# A minibinder against the flagellar assembly factor FliW

The target was FliW from Desulfoluna: MIIPTRQFGSVDIEEEKIVSMPKGMPGFPGKEKFILLSHEEIDPILSFQSVDDPDLAFALMDPFLFMPDYAIDLDAAVRDMAWDVEKPEEIFLYSIINASSDRPEEITANLAGPLLVHTGINEAVQLVITDERYSHKHQIFAAEEAQAEG

The starting binder had 92 residues: QKESKVRVFFFRRQSGSFLRFAERMAEFIEENGVDKDVIEMIKDLLSLMANSDNPEDFDELFREVIRIIYENGARDVFEEFLRKFFERLFRR

Predicted complex (target, then binder):
Amino acid sequence: MIIPTRQFGSVDIEEEKIVSMPKGMPGFPGKEKFILLSHEEIDPILSFQSVDDPDLAFALMDPFLFMPDYAIDLDAAVRDMAWDVEKPEEIFLYSIINASSDRPEEITANLAGPLLVHTGINEAVQLVITDERYSHKHQIFAAEEAQAEG
Amino acid sequence: QKESKVRVFFFRRQSGSFLRFAERMAEFIEENGVDKDVIEMIKDLLSLMANSDNPEDFDELFREVIRIIYENGARDVFEEFLRKFFERLFRR
Repeated sequence: MIIPTRQFGSVDIEEEKIVSMPKGMPGFPGKEKFILLSHEEIDPILSFQSVDDPDLAFALMDPFLFMPDYAIDLDAAVRDMAWDVEKPEEIFLYSIINASSDRPEEITANLAGPLLVHTGINEAVQLVITDERYSHKHQIFAAEEAQAEG
Repeated sequence: QKESKVRVFFFRRQSGSFLRFAERMAEFIEENGVDKDVIEMIKDLLSLMANSDNPEDFDELFREVIRIIYENGARDVFEEFLRKFFERLFRR
């Protein structure tokens, strides 16, 4: 099927690769169908593109790239979704990147609300992480720690 | 301390684009004054990643590349690479 996208124009997608979000995307009611898009110009960032809204997409990035000690307990999420995980490689974890500004120091990753994707059944859920170490607005490029400049 | 109970897995089928990203990163790091021994370790791991058929081995090799960067004085150059990458990506 062909879907319009703001970032890539019209994209031909395989319907069986549509990722459903049965619990929805927080803040975006009714948006339950997405597709993971990769493109050479944005690798390794993925576009989590709404099938129904050409203007709605989330930039996803593996948090290991900027926080190699990022670690969360996925067992509760698997139970809550009633997922049957036959192989560990079916589960992928992504942080959602917020880059509403051109300035790299304002780019944040949502480490408290990562996206968990089950590629065996094409379902995803946005988690809620209550670990105080992980911010909803983690700066990937911390401003200079010399706070004298403010 | 090592592996947490959390399983963070990369999808192997999309790793071709990730390998290309890692190759561009290694070129940038080499051009920007990182120790030659560190560059060689990274390039050796990238070669193993390119020839890996096992998704879990690919993930482990990639994590090792990132670990080498963070532990061997290449972090600042890698962050500059990422900064330039993000600037290009989000200005469009």

The binder initially laid three helices against FliW. They met a hydrophobic surface including the target's Ile42, Ile45, Met61, Phe64, Leu65, Ile107 and Phe141, bordered by its acidic Glu40, Glu41 and Asp43. All structures and binding effects described here were computed, not measured. Each mutant was made from the running best and compared with it.

## p.Phe78Trp + p.Arg83Glu

These fourth-helix changes had no appreciable predicted effect on binding. Phe78 had grazed target Leu65, whereas tryptophan packed against it and hydrogen-bonded to its backbone. Glu83, like arginine, lay against target Pro104 and Phe141. The starting design remained the running best.

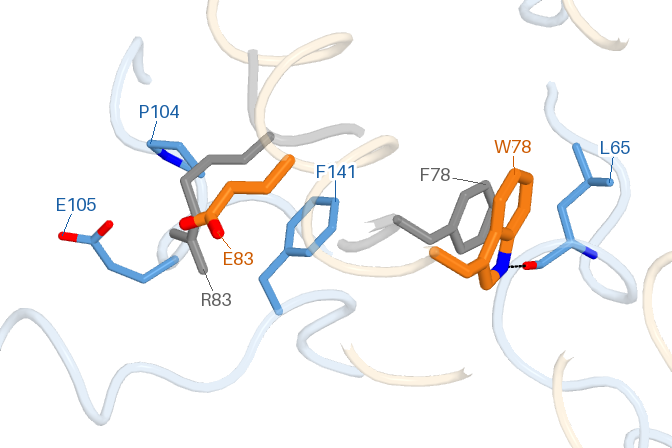
The p.Phe78Trp + p.Arg83Glu changes near target Leu65, Pro104 and Phe141, with old side chains gray, new ones orange and target residues blue. Each close-up shows one of several predicted models, with close polar atoms joined by dashes; a bond that most other predictions lack is treated as absent in the text.

## p.Arg92Phe

With phenylalanine at the binder's C terminus, predicted affinity matched the running best. Arginine's salt bridge to target Glu41 disappeared, and the ring found no steady partner. The bridge therefore seemed dispensable, and the change was not kept.

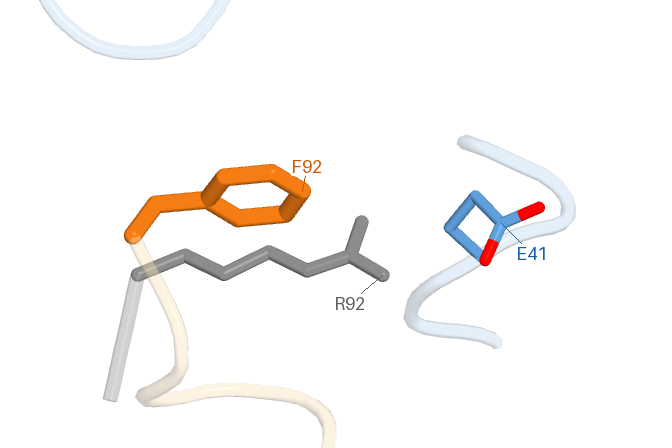
The p.Arg92Phe change beside target Glu41.

## p.Phe62Glu

This third-helix change left modelled binding about the same and was set aside. Glutamate gave up phenylalanine's packing on target Leu65, but binder Ile66 now reached that residue, perhaps compensating.

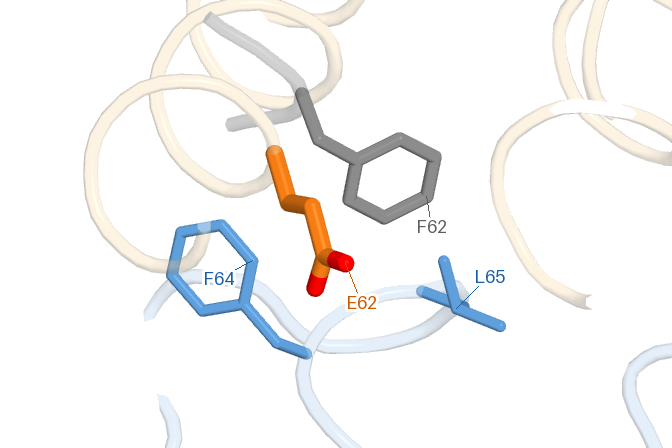
The p.Phe62Glu change near target Phe64 and Leu65.

## p.Arg24Asn + p.Tyr70Thr

The predicted consequence was a loss of binding, and the pair was dropped. The mutant could not be placed reliably on FliW. Arg24, in the first helix, had only brushed target Glu40 and Asp43. Tyr70, in the third, had hydrogen-bonded to the backbone of target Leu65 and Phe66 and rested on Pro68. Threonine's shorter reach was a plausible but unisolated cause.

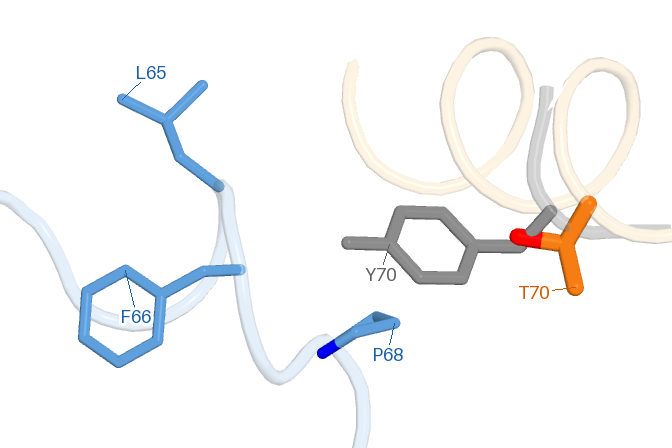
The p.Tyr70Thr change, laid onto the earlier pose, near target Leu65, Phe66 and Pro68.

## p.Phe9Tyr + p.Glu79Leu

Predicted affinity increased greatly, and this mutant became the running best. Phe9, in a loop, had skimmed target Pro88. Tyr9 instead packed on target Leu36 and Leu46 and formed a backbone-to-backbone hydrogen bond with Leu36, suggesting that the N-terminal segment had settled along a target strand.

In the fourth helix, Leu79 packed on target Phe141, which glutamate had hardly reached, giving that ring a nonpolar partner. Binder Leu82 also gained target Met61. Neither change could be credited alone.

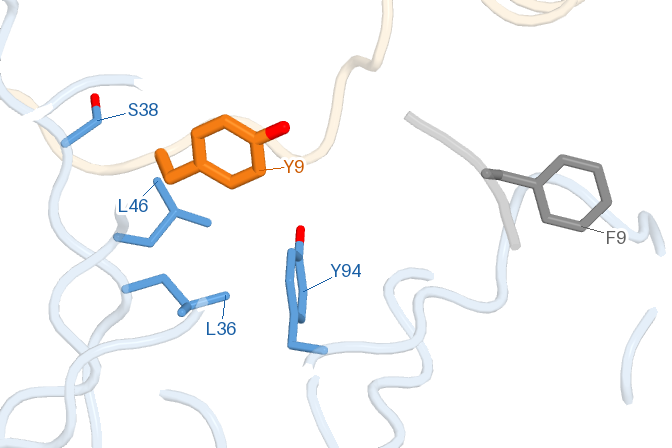
The p.Phe9Tyr change, with the old binder laid onto the new pose, near target Leu36, Ser38, Leu46 and Tyr94.

## p.Arg63Phe + p.Tyr70Asp

These third-helix changes severely weakened predicted binding and were discarded. Phe63 still packed on target Phe64 but lacked arginine's salt bridge to target Asp62. Asp70 lost tyrosine's hydrogen bond to the target's Leu65 backbone and its packing on Phe66, and scarcely reached Pro68. Both mutants shortening Tyr70 had thus fared worse, although each carried a second change.

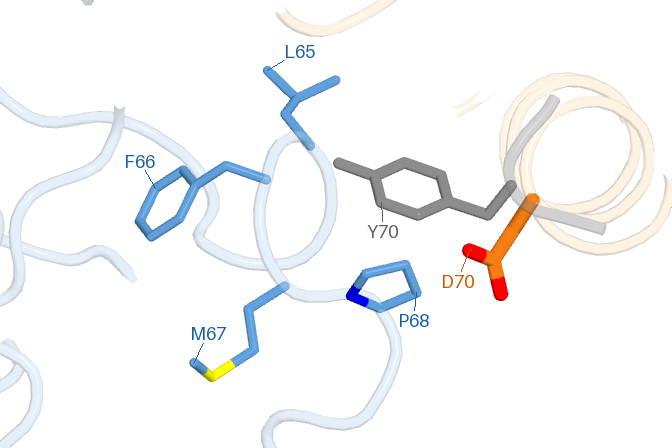
The p.Tyr70Asp change near target Leu65, Phe66 and Pro68.

## p.Arg13Ile

The computed result was a loss, so arginine stayed. From its loop, Arg13 had packed on target Phe92, which isoleucine only grazed. A long, flexible side chain probably reached that ring more easily than a short, branched one.

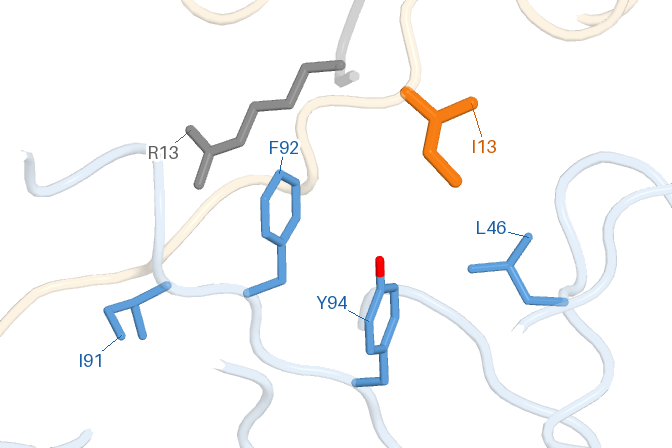
The p.Arg13Ile change near target Ile91, Phe92 and Tyr94.

## p.Phe10Leu + p.Glu87Tyr

Predicted affinity fell below the running best, and neither change was kept. Loop residue 10 only brushed target Lys17, before and after. Tyr87 grazed target Asp102, where glutamate had lacked a steady partner. These marginal contacts explained little, although elsewhere binder Leu82 left target Met61 and binder Arg88 lost its hydrogen bond to the target's Glu41 backbone.

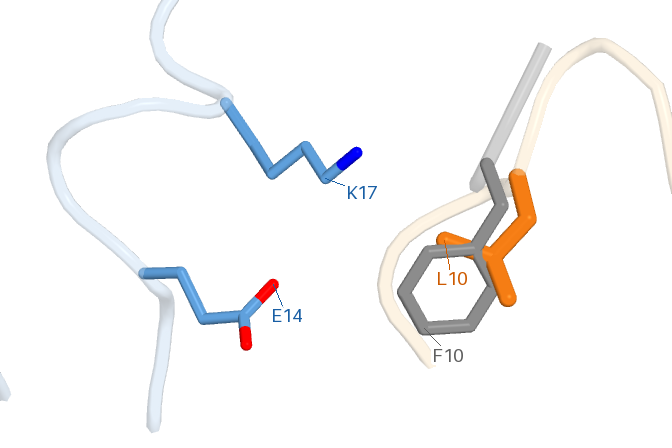
The p.Phe10Leu change near target Glu14 and Lys17.

## p.Arg7Glu + p.Phe90His

This pair had little effect on predicted binding and was not adopted. In the binder's strand, Glu7 preserved the backbone hydrogen bond with target Ser38 despite the charge reversal. In the fourth helix, histidine traded phenylalanine's packing on target Ala99 and Ile107 for contact with Ser100 through Asp102 and hydrogen bonds to the Ala99 and Ser101 backbone. Polar contacts may have offset the hydrophobic ones lost.

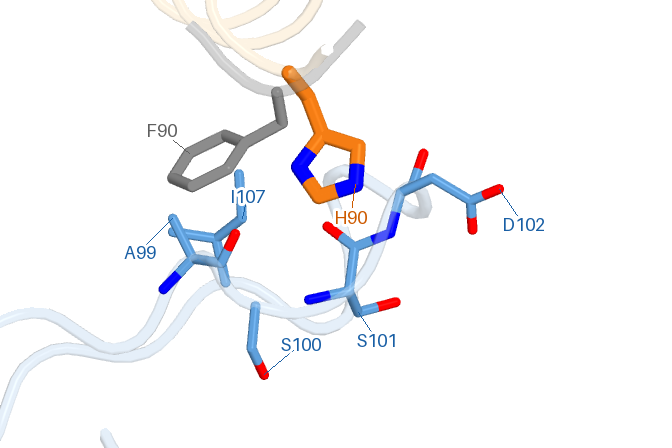
The p.Phe90His change near target Ala99, Ser101, Asp102 and Ile107.

## p.Arg7Asn

The models showed no real difference in binding, and the running best stood. Asparagine also retained the bond with target Ser38, as expected of an interaction between main chains.

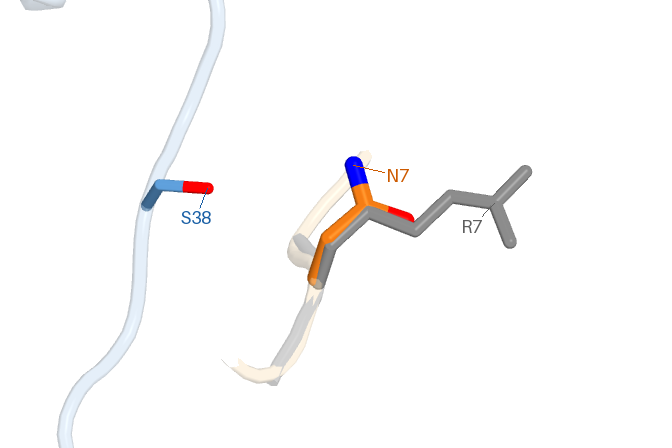
The p.Arg7Asn change beside target Ser38.

## p.Asp57Glu

Computed affinity stayed level, and the change was left behind. Neither acid at this third-helix position held a steady target contact. Binder Arg12 gained target Phe92 and binder Phe85 regained target Ile45, without evident benefit.

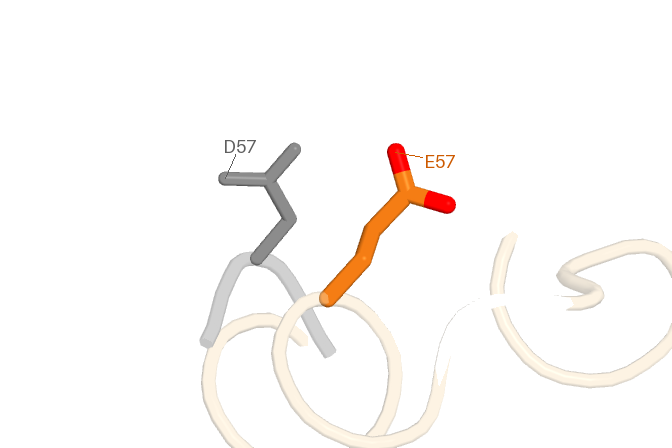
The p.Asp57Glu change, with no target residue close enough to draw.

## p.Phe86Tyr

Adding a hydroxyl here weakened predicted binding, so phenylalanine was retained. From the fourth helix, Phe86 had nestled among target Ile45, Met61, Ile97, Ile107 and Phe141. Of these, tyrosine kept only Ile107, lying instead against target Ser101 and Asp102 and hydrogen-bonding to the Ser101 backbone. The hydroxyl apparently drew the ring out of its hydrophobic pocket, at a cost the new bond did not repay.

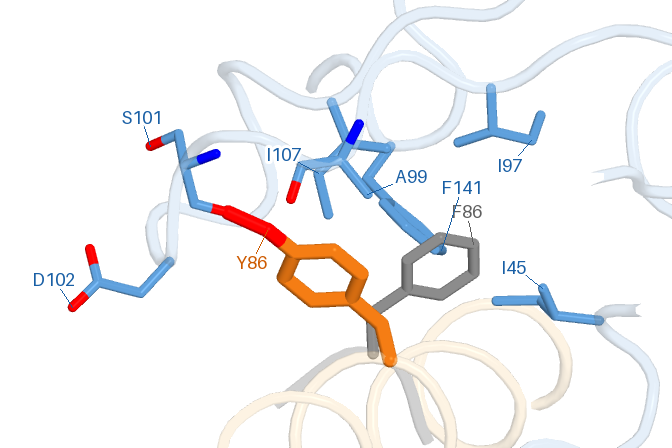
The p.Phe86Tyr change among target Ile45, Ile97, Ser101, Ile107 and Phe141.

## p.Val8Leu

The predicted outcome was neutral, and valine stayed. In the binder's strand it had packed on target Ile13, Lys17 and Ile35. Leucine kept Ile35 and exchanged the others for Glu14, suggesting room for either aliphatic shape.

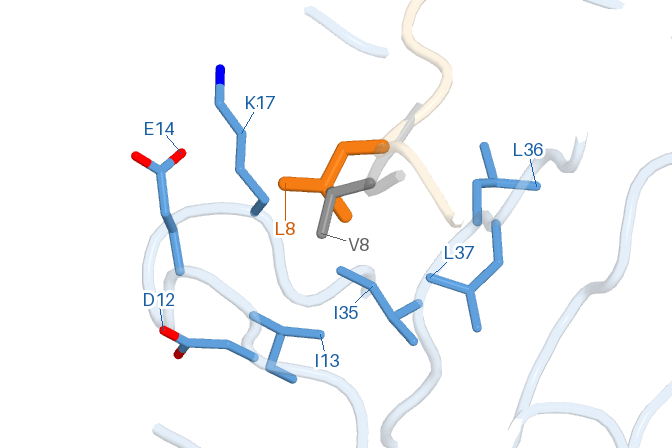
The p.Val8Leu change near target Ile13, Glu14, Lys17 and Ile35.

## p.Arg92Phe

On the current background, this change increased predicted affinity and gave a new running best. Arg92 now had no steady contact, whereas phenylalanine packed on target Gln7, Phe8, His39 and Ile42. The same change had been neutral in the starting design, so the pose accompanying Tyr9 and Leu79 had probably brought this patch within reach.

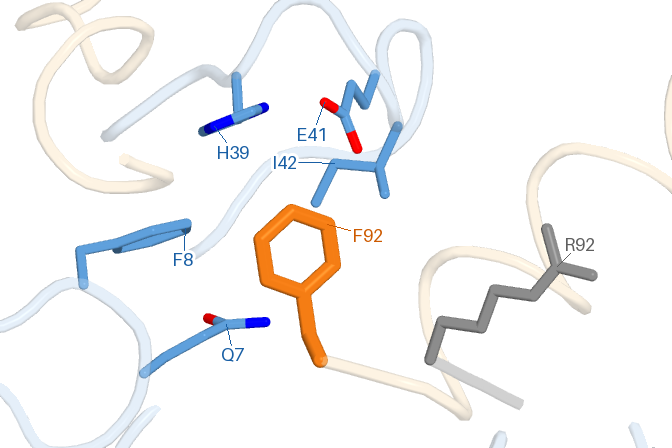
The p.Arg92Phe change, with the old binder laid onto the new pose, near target Gln7, Phe8, His39 and Ile42.

## p.Arg67Glu + p.Phe90Asp

This pair sharply weakened modelled binding and was discarded. Glu67, in the third helix, packed on target Phe64, which arginine had only brushed. Asp90 lost the ring's packing on target Ser100 through Asp102 and brought a negative charge close to Asp102. Repulsion and lost packing would fit the earlier tolerance of histidine, though Glu67 might have contributed.

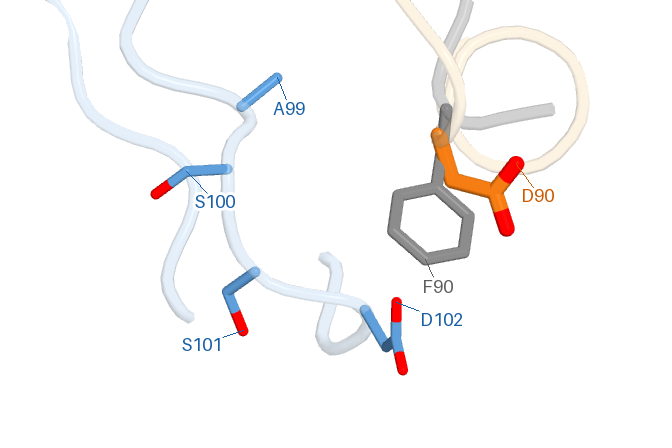
The p.Phe90Asp change near target Ser100, Ser101 and Asp102.

## p.Gln14His

The change made no appreciable difference to predicted binding and was not kept. Neither side chain at this loop position engaged FliW steadily.

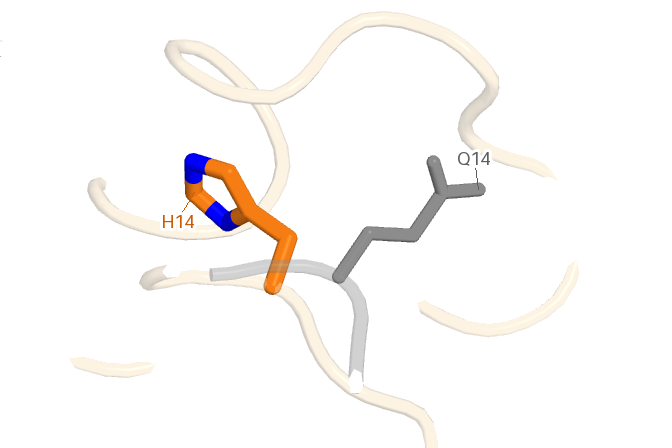
The p.Gln14His change, with no target residue close enough to draw.

## p.Arg7Lys + p.Phe18Ile

Predicted affinity rose, and this mutant became the running best. Lys7 maintained the backbone bond with target Ser38. In the first helix, Phe18 had grazed target Asp43 and Pro44, while isoleucine had no steady partner. Binder Phe78 also lost its packing on target Leu65. The contacts did not explain the gain.

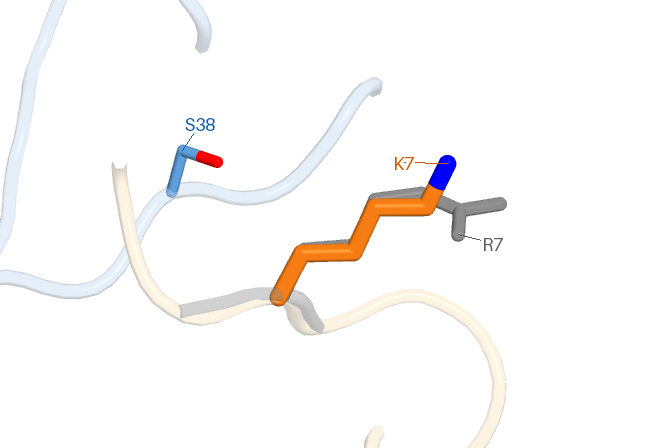
The p.Arg7Lys change beside target Ser38.

## The resulting design

The best design carried p.Arg7Lys + p.Phe9Tyr + p.Phe18Ile + p.Glu79Leu + p.Arg92Phe. It was predicted to bind far better than the starting design, with a confidently modelled interface.

Its sequence was: QKESKVKVYFFRRQSGSILRFAERMAEFIEENGVDKDVIEMIKDLLSLMANSDNPEDFDELFREVIRIIYENGARDVFLEFLRKFFERLFRF

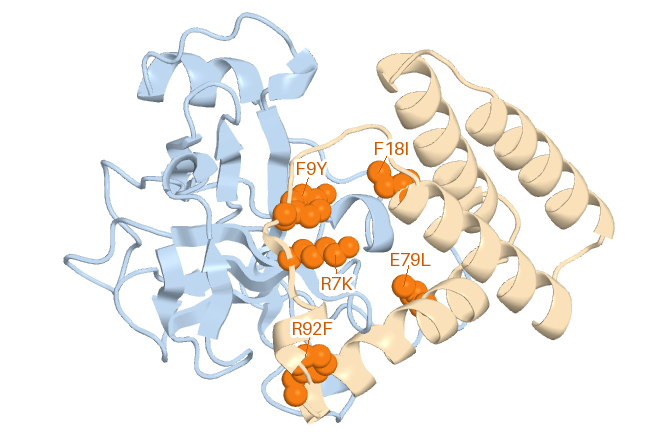
The final complex, with FliW pale blue, the binder pale orange and side chains differing from the start as orange spheres.

## What FliW asked of a binder

The predictions favored hydrophobic packing along the fourth helix: Phe86 in the pocket around target Ile45, Met61 and Ile107, and terminal Phe92 against target Phe8, His39 and Ile42. Leu79, against target Phe141, arrived together with Tyr9 in the largest gain.

They also favored an N-terminal segment paired with the backbone of target Leu36 and Ser38. Position 7 accepted varied polar side chains, position 8 took valine or leucine, and position 13 preferred long arginine to isoleucine against target Phe92.

On paired changes alone, the models supported keeping Tyr70 against target Leu65, Phe66 and Pro68, Arg63 near target Asp62, and a ring at position 90. They argued against a hydroxyl on the ring at 86 and, less certainly, a short side chain at 70 or an acid at 90 facing target Asp102.